# A nanobody against a DUF2218 domain from Nonomuraea

The starting design is a 120-residue nanobody lying across the strands and adjoining loops of its target, a DUF2218 domain-containing protein from Nonomuraea.

Target sequence: MLRSTAHVATDRPERYAKQLVSHLGHKAAAEHTGSGCATITFRSGACSLRSSQGVLVLVVEAADLDALGGVQDVVTRHLLRFAAHEELHVDWTGSRR

Starting nanobody: EVQLVESGGGLVQAGGSLRLSCAASGFTISDSAATWYRQAPGKEREWVAAITSVGSTNYADSVKGRFTISRDNSKNTVYLQMNSLKPEDTAVYYCNVLVVLPDGSVRDYWGQGTQVTVSS

Structure prediction before any mutation:
Amino acid sequence: MLRSTAHVATDRPERYAKQLVSHLGHKAAAEHTGSGCATITFRSGACSLRSSQGVLVLVVEAADLDALGGVQDVVTRHLLRFAAHEELHVDWTGSRR
Amino acid sequence: EVQLVESGGGLVQAGGSLRLSCAASGFTISDSAATWYRQAPGKEREWVAAITSVGSTNYADSVKGRFTISRDNSKNTVYLQMNSLKPEDTAVYYCNVLVVLPDGSVRDYWGQGTQVTVSS
Repeated sequence: MLRSTAHVATDRPERYAKQLVSHLGHKAAAEHTGSGCATITFRSGACSLRSSQGVLVLVVEAADLDALGGVQDVVTRHLLRFAAHEELHVDWTGSRR
Repeated sequence: EVQLVESGGGLVQAGGSLRLSCAASGFTISDSAATWYRQAPGKEREWVAAITSVGSTNYADSVKGRFTISRDNSKNTVYLQMNSLKPEDTAVYYCNVLVVLPDGSVRDYWGQGTQVTVSS
């Protein structure tokens, strides 16, 4: 199981988290797991979201690098689309062995 | 065991400066986002600043231009430089770190806080 994390600095972490859940929930199971927490489950992997003031934490997991990259790409493209009027930086780091 | 220890608080006159430190042990802070919060007596906890693992920063409007969050990964420490302090900055300042656990969940850890008192 490979893992990658992104921290997104933003004034609107809850808004973007809700938008991700809402828009991606039609293609994948999505579930709120607590205050500021949600998980979106894809066929090929999963993305967990944690909103905190000033930052949105994204954790993606998948079985291989291709699947991991696919989840990263879907989440990144949607986030950047939601935030077209501001500059968000989504920098994915690390995978675990 | 994960620990966060804040230090650097104290009494300072308005217009002065303080530097707060948040030293982490039991994990490597470089992989985590860190935040500072503050809470004045009788008020809700207020977000102050955040720094991502790659160094991107974000600030509350009330502190922009006066406060700077930073990190020194070689010392496993996050800082808050507070300049041009005002009496309304008086609060207990808390360090918060968002850690990705082995099971993939995100857990926040808090320090015990450090008091900052700004007198006129």

Numbering runs sequentially along each chain, not by an antibody scheme. CDR1 and CDR2 gather around the target's His7 to Asp11, framework residues Tyr37 and Trp47 meet its Ser52 to Gly54, and CDR3 covers its Arg3, Arg50, Val57 and Val59. All structures and binding effects here come from calculation, not experiment. Each round is compared with the parent, the best design so far.

## 1. N58F

This CDR2 replacement is predicted to bind much more weakly. The binder's Asn58 hydrogen-bonds to the target's Asp11 and Thr10 backbone. Phenylalanine can make neither bond, which may be why no reliable pose emerges.

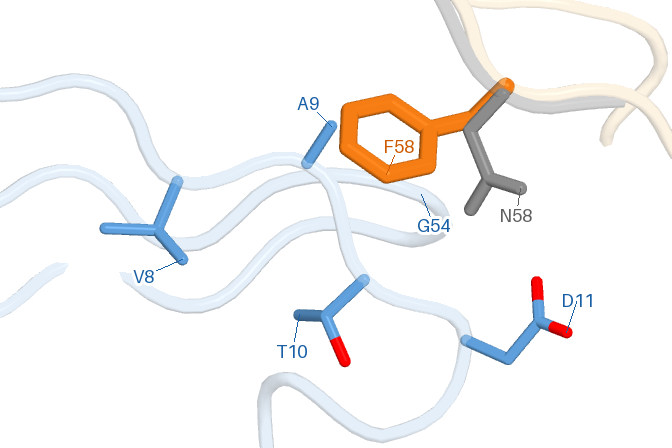
N58F overlaid on the parent's pose near target Thr10 and Asp11, with the old side chain gray, the new one orange and target residues blue. Each close-up shows one of several predicted models, with close polar atoms joined by dashes; the text follows the consensus of the predictions, so the two can differ.

## 2. N58R

Arginine at the same position is predicted to bind more tightly. It trades asparagine's hydrogen bonds for salt bridges to the target's Asp11 and Glu86, bonds to the Ala9 backbone, and rests against Ala9 and Thr10. A long, positive side chain appears to suit these acidic loops, and N58R is carried forward.

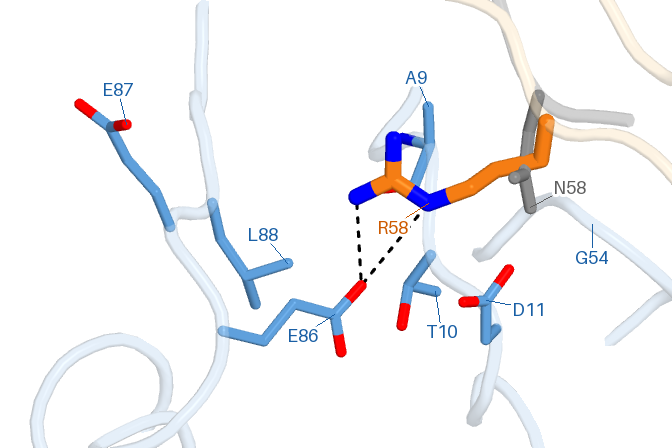
N58R with target Ala9, Thr10, Asp11 and Glu86.

## 3. S56Y

The calculation favors S56Y, in CDR2. Serine only grazes the target's Ala9, whereas tyrosine reaches His89, both packing and hydrogen-bonding there. The added reach probably explains the gain, and Tyr56 joins the parent.

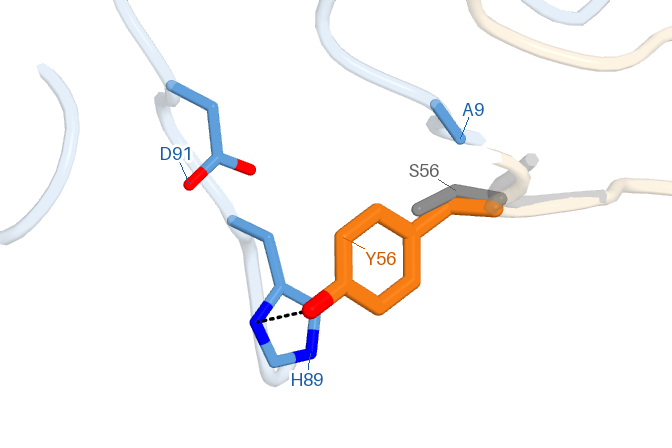
S56Y with target Ala9, His89 and Asp91.

## 4. S32A

S32A, in CDR1, is predicted to be tolerated, without benefit. Serine and alanine alike just brush the target's His7, so the hydroxyl seems to contribute little. The parent keeps serine.

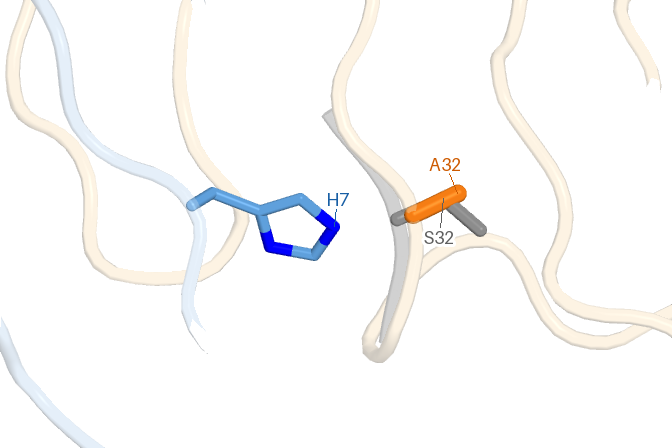
S32A beside target His7.

## 5. S53D and Y59H

Together, these CDR2 replacements are predicted to be advantageous. Asp53 retains serine's hydrogen bond to the target's His7 and adds packing against it, while binder position 59 makes no lasting contact as either residue. A closer fit to His7 is plausible, but neither change is tested alone. Both are carried forward.

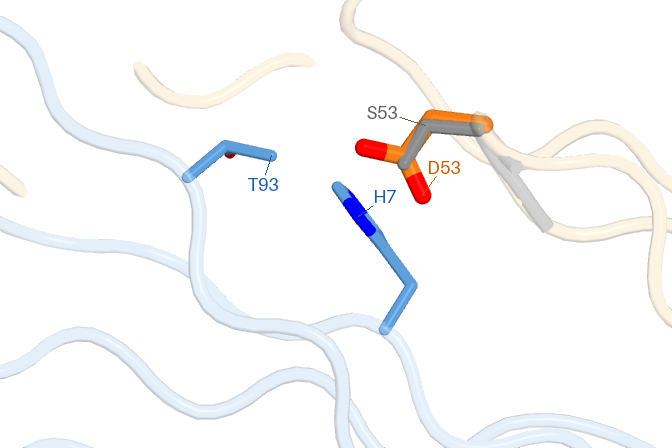
S53D with target His7 and Thr93.

## 6. V106E

The calculation strongly disfavors V106E, in CDR3. Glutamate still lies against the target's Arg50 and gains a salt bridge to it, but valine's backbone hydrogen bond to that arginine disappears. The binder's Asp103 also gains a backbone bond to target Arg3. The loop may have shifted at a cost the new charge pair cannot repay.

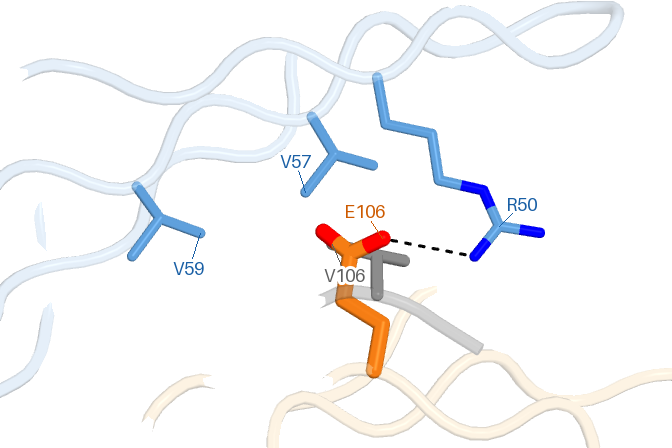
V106E with target Arg50, Val57 and Val59.

## 7. R58F and D108N

This pair is predicted to be severely damaging, and yields no trustworthy pose. It removes the charges behind Arg58's salt bridges to target Asp11 and Glu86, and behind the bridge from CDR3's Asp108 to target Arg50. Phenylalanine at 58 fares badly alone in round 1, so the cost of D108N is unknown.

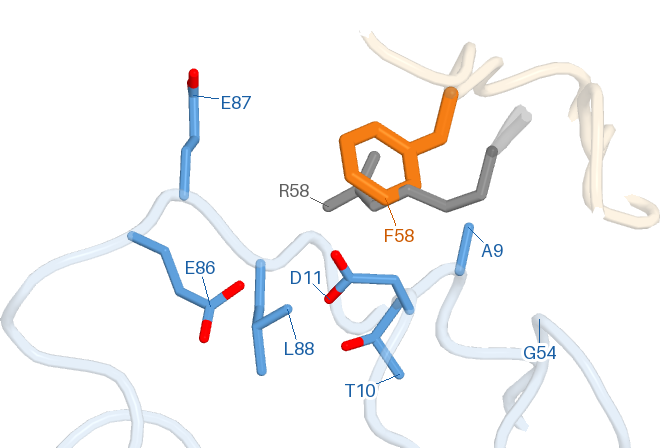
R58F with target Asp11, Glu86 and Glu87.

## 8. Y56R

Predicted binding is about unchanged with Y56R. Arginine still packs against the target's His89, exchanging tyrosine's hydrogen bond for a salt bridge to target Asp91. The two arrangements seem roughly equivalent, and tyrosine stays.

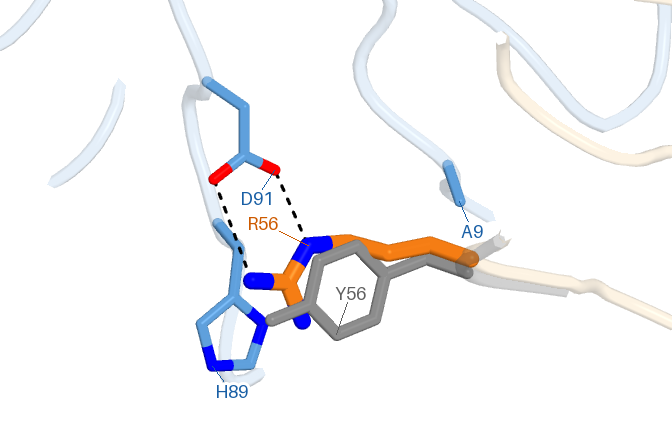
Y56R with target His89 and Asp91.

## 9. R58D and D103S

With both replacements, the nanobody is predicted to bind far more weakly and has no dependable pose. Aspartate at 58 would face the target's Asp11 and Glu86 with like charge, whereas CDR3's Asp103 only skims target Arg3 and Glu61. Repulsion at 58 is the likelier cause, though it is not isolated.

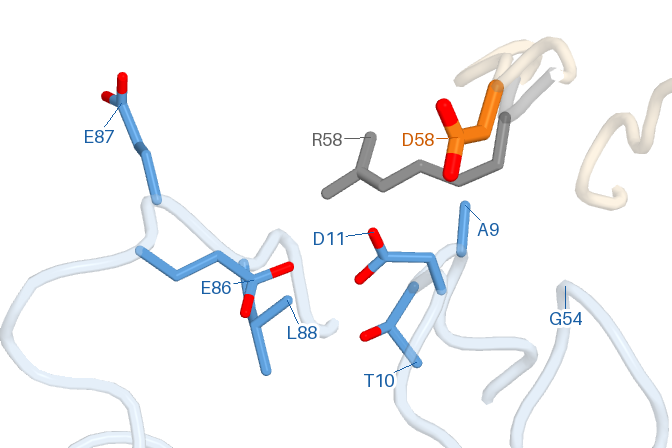
R58D with target Asp11, Glu86 and Glu87.

## 10. D103R

The calculation is indifferent to D103R. Arginine, like aspartate, hardly meets the target's Arg3 and Glu61, although the binder's Val106 gains contact with target Val57. Charge appears to matter little at this peripheral position, and the parent stands.

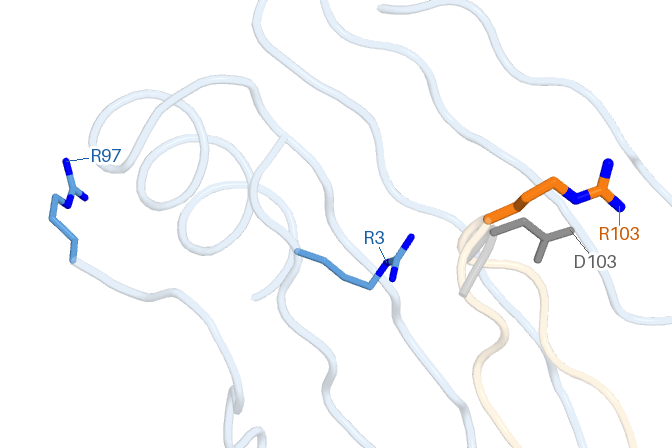
D103R with target Arg3 and Arg97.

## 11. D53S and Y56N

This combination is predicted to bind more weakly. Ser53 keeps the hydrogen bond to the target's His7 but loses the packing, while Asn56 keeps the packing on target His89 but loses the hydrogen bond. Either loss, or both, could account for the decline.

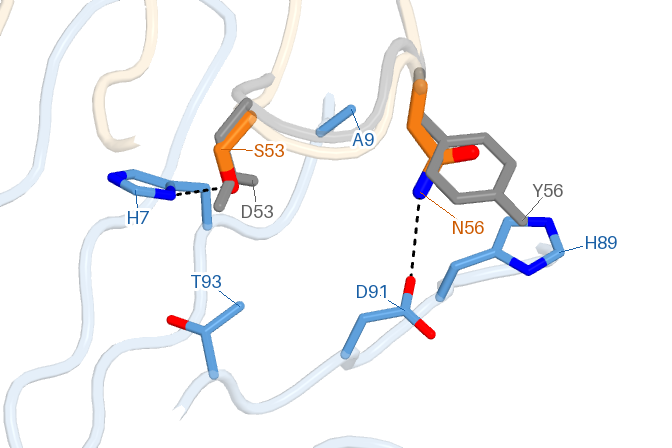
D53S and Y56N with target His7, His89 and Asp91.

## 12. T52F

T52F, in CDR2, is heavily disfavored by the calculation. Threonine nestles against the target's His7 and Ala9, and with phenylalanine no convincing pose is found. The space over this strand is probably too tight for a ring.

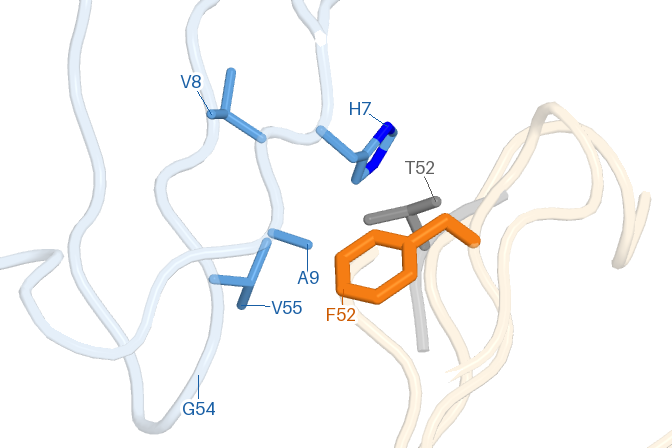
T52F with target His7, Val8 and Ala9.

## 13. S32Q and G104R

These replacements are predicted to be tolerated, with no net gain. Gln32 remains as marginal to the target's His7 as serine. In CDR3, Gly104 scarcely reaches the target, while Arg104 forms a salt bridge to its Glu61, hydrogen-bonds to Ser48, and packs against both and Val59. The binder's Leu101 adds a backbone bond to target Arg3, and Val106 meets target Val57. These contacts do not explain the unchanged outcome, and neither replacement is kept.

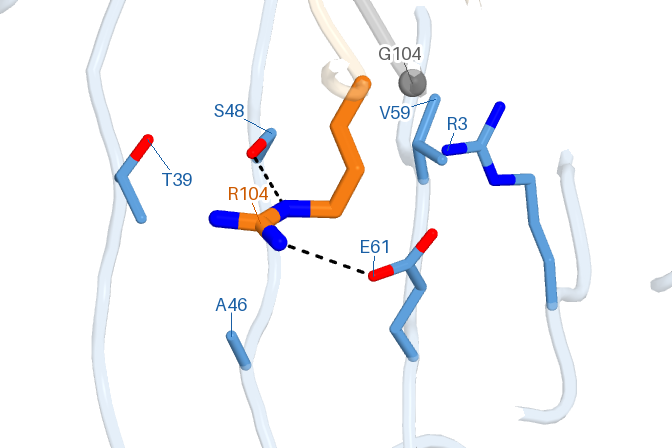
G104R with target Ser48, Val59 and Glu61.

## 14. D108Y

Weaker binding is predicted for D108Y. Tyrosine lies against the target's Arg50 but cannot replace aspartate's salt bridge, and the binder's Val106 loses its backbone bond to that arginine. New contacts, from binder Leu98 to target Val57 and from the Asp103 backbone to target Arg3, apparently do not compensate.

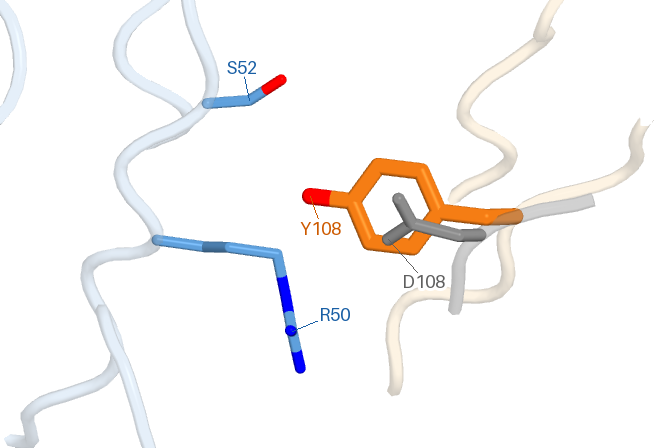
D108Y with target Arg50 and Ser52.

## 15. A50Y

A50Y, in CDR2, is predicted to be highly damaging. The binder's Ala50 sits against the target's Gly54, where the absence of a side chain allows a close approach. Tyrosine probably cannot fit, consistent with the lack of a credible pose.

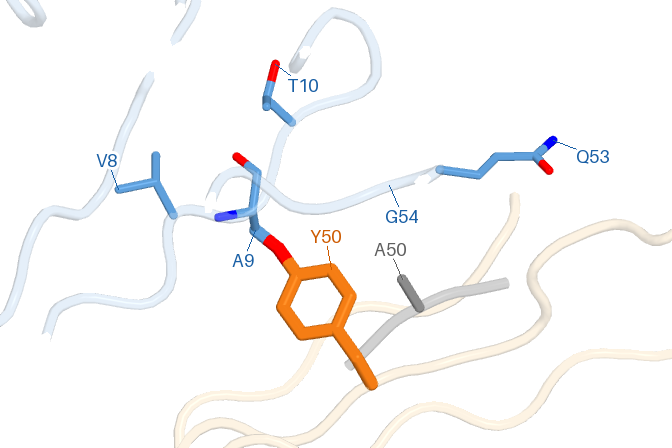
A50Y with target Gln53 and Gly54.

## 16. A33I and Y56F

The calculation disfavors this pair by a wide margin and settles on no reliable pose. Isoleucine adds bulk where CDR1's Ala33 fits against the target's His7 and Val55. Phenylalanine at 56 removes the hydroxyl available for bonding to target His89. Since Arg56 manages without that bond, crowding at 33 seems likelier, but the effects are not separated.

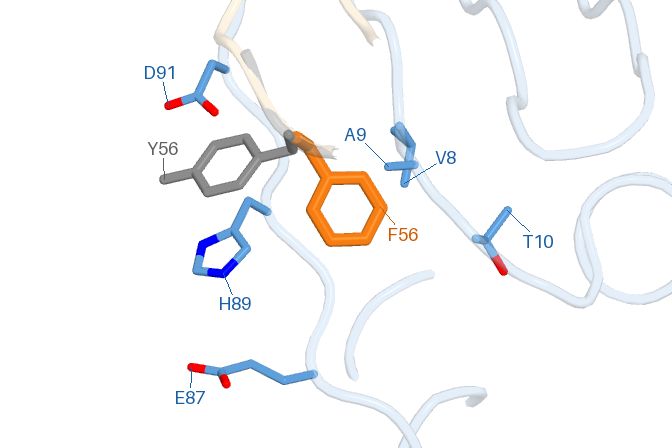
Y56F overlaid on the parent's pose near target His89 and Asp91.

## 17. A33N

On its own, A33N is predicted to bind much more weakly, again without a secure pose. Asparagine puts a larger, polar group into alanine's place against the target's His7 and Val55. Together with the isoleucine variant, this suggests a limit on size.

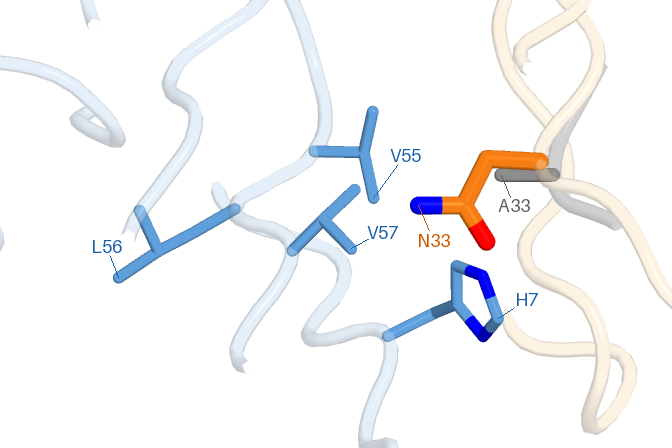
A33N overlaid on the parent's pose near target His7 and Val55.

## What the target asks of a binder

The best design is the parent established in round 5, carrying S53D, S56Y, N58R and Y59H. It has a confidently modelled interface and is predicted to bind much more tightly than the starting nanobody.

Final nanobody: EVQLVESGGGLVQAGGSLRLSCAASGFTISDSAATWYRQAPGKEREWVAAITDVGYTRHADSVKGRFTISRDNSKNTVYLQMNSLKPEDTAVYYCNVLVVLPDGSVRDYWGQGTQVTVSS

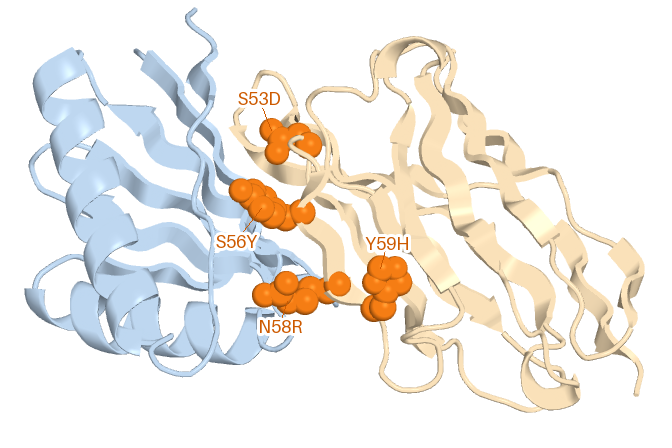
The whole final complex, with the target pale blue, the binder pale orange and side chains that differ from the start as orange spheres.

The predictions favor a CDR2 that reaches the target's polar loops. Binder position 58 does best with arginine, facing target Asp11 and Glu86. Position 56 suits tyrosine or arginine, both long enough to pack on target His89 and add a polar interaction. Asp53 against target His7 belongs to the favored design, although its gain cannot be separated from that of His59.

Where the chains approach closely, the calculation prefers the binder's small Ala33, Ala50 and Thr52. In CDR3 it prefers Val106 and Asp108, which hold target Arg50 through a backbone hydrogen bond and a salt bridge. The binder's Trp47, Val54, Val100 and Pro102 also contact the target but are untested.

The changes to avoid, by these predictions, are added bulk at binder positions 33, 50 and 52, phenylalanine or probably an acid at 58, and replacements that disturb the hold on target Arg50. Binder positions 32, 103 and 104 accept the changes tried without predicted gain, even when a new salt bridge forms.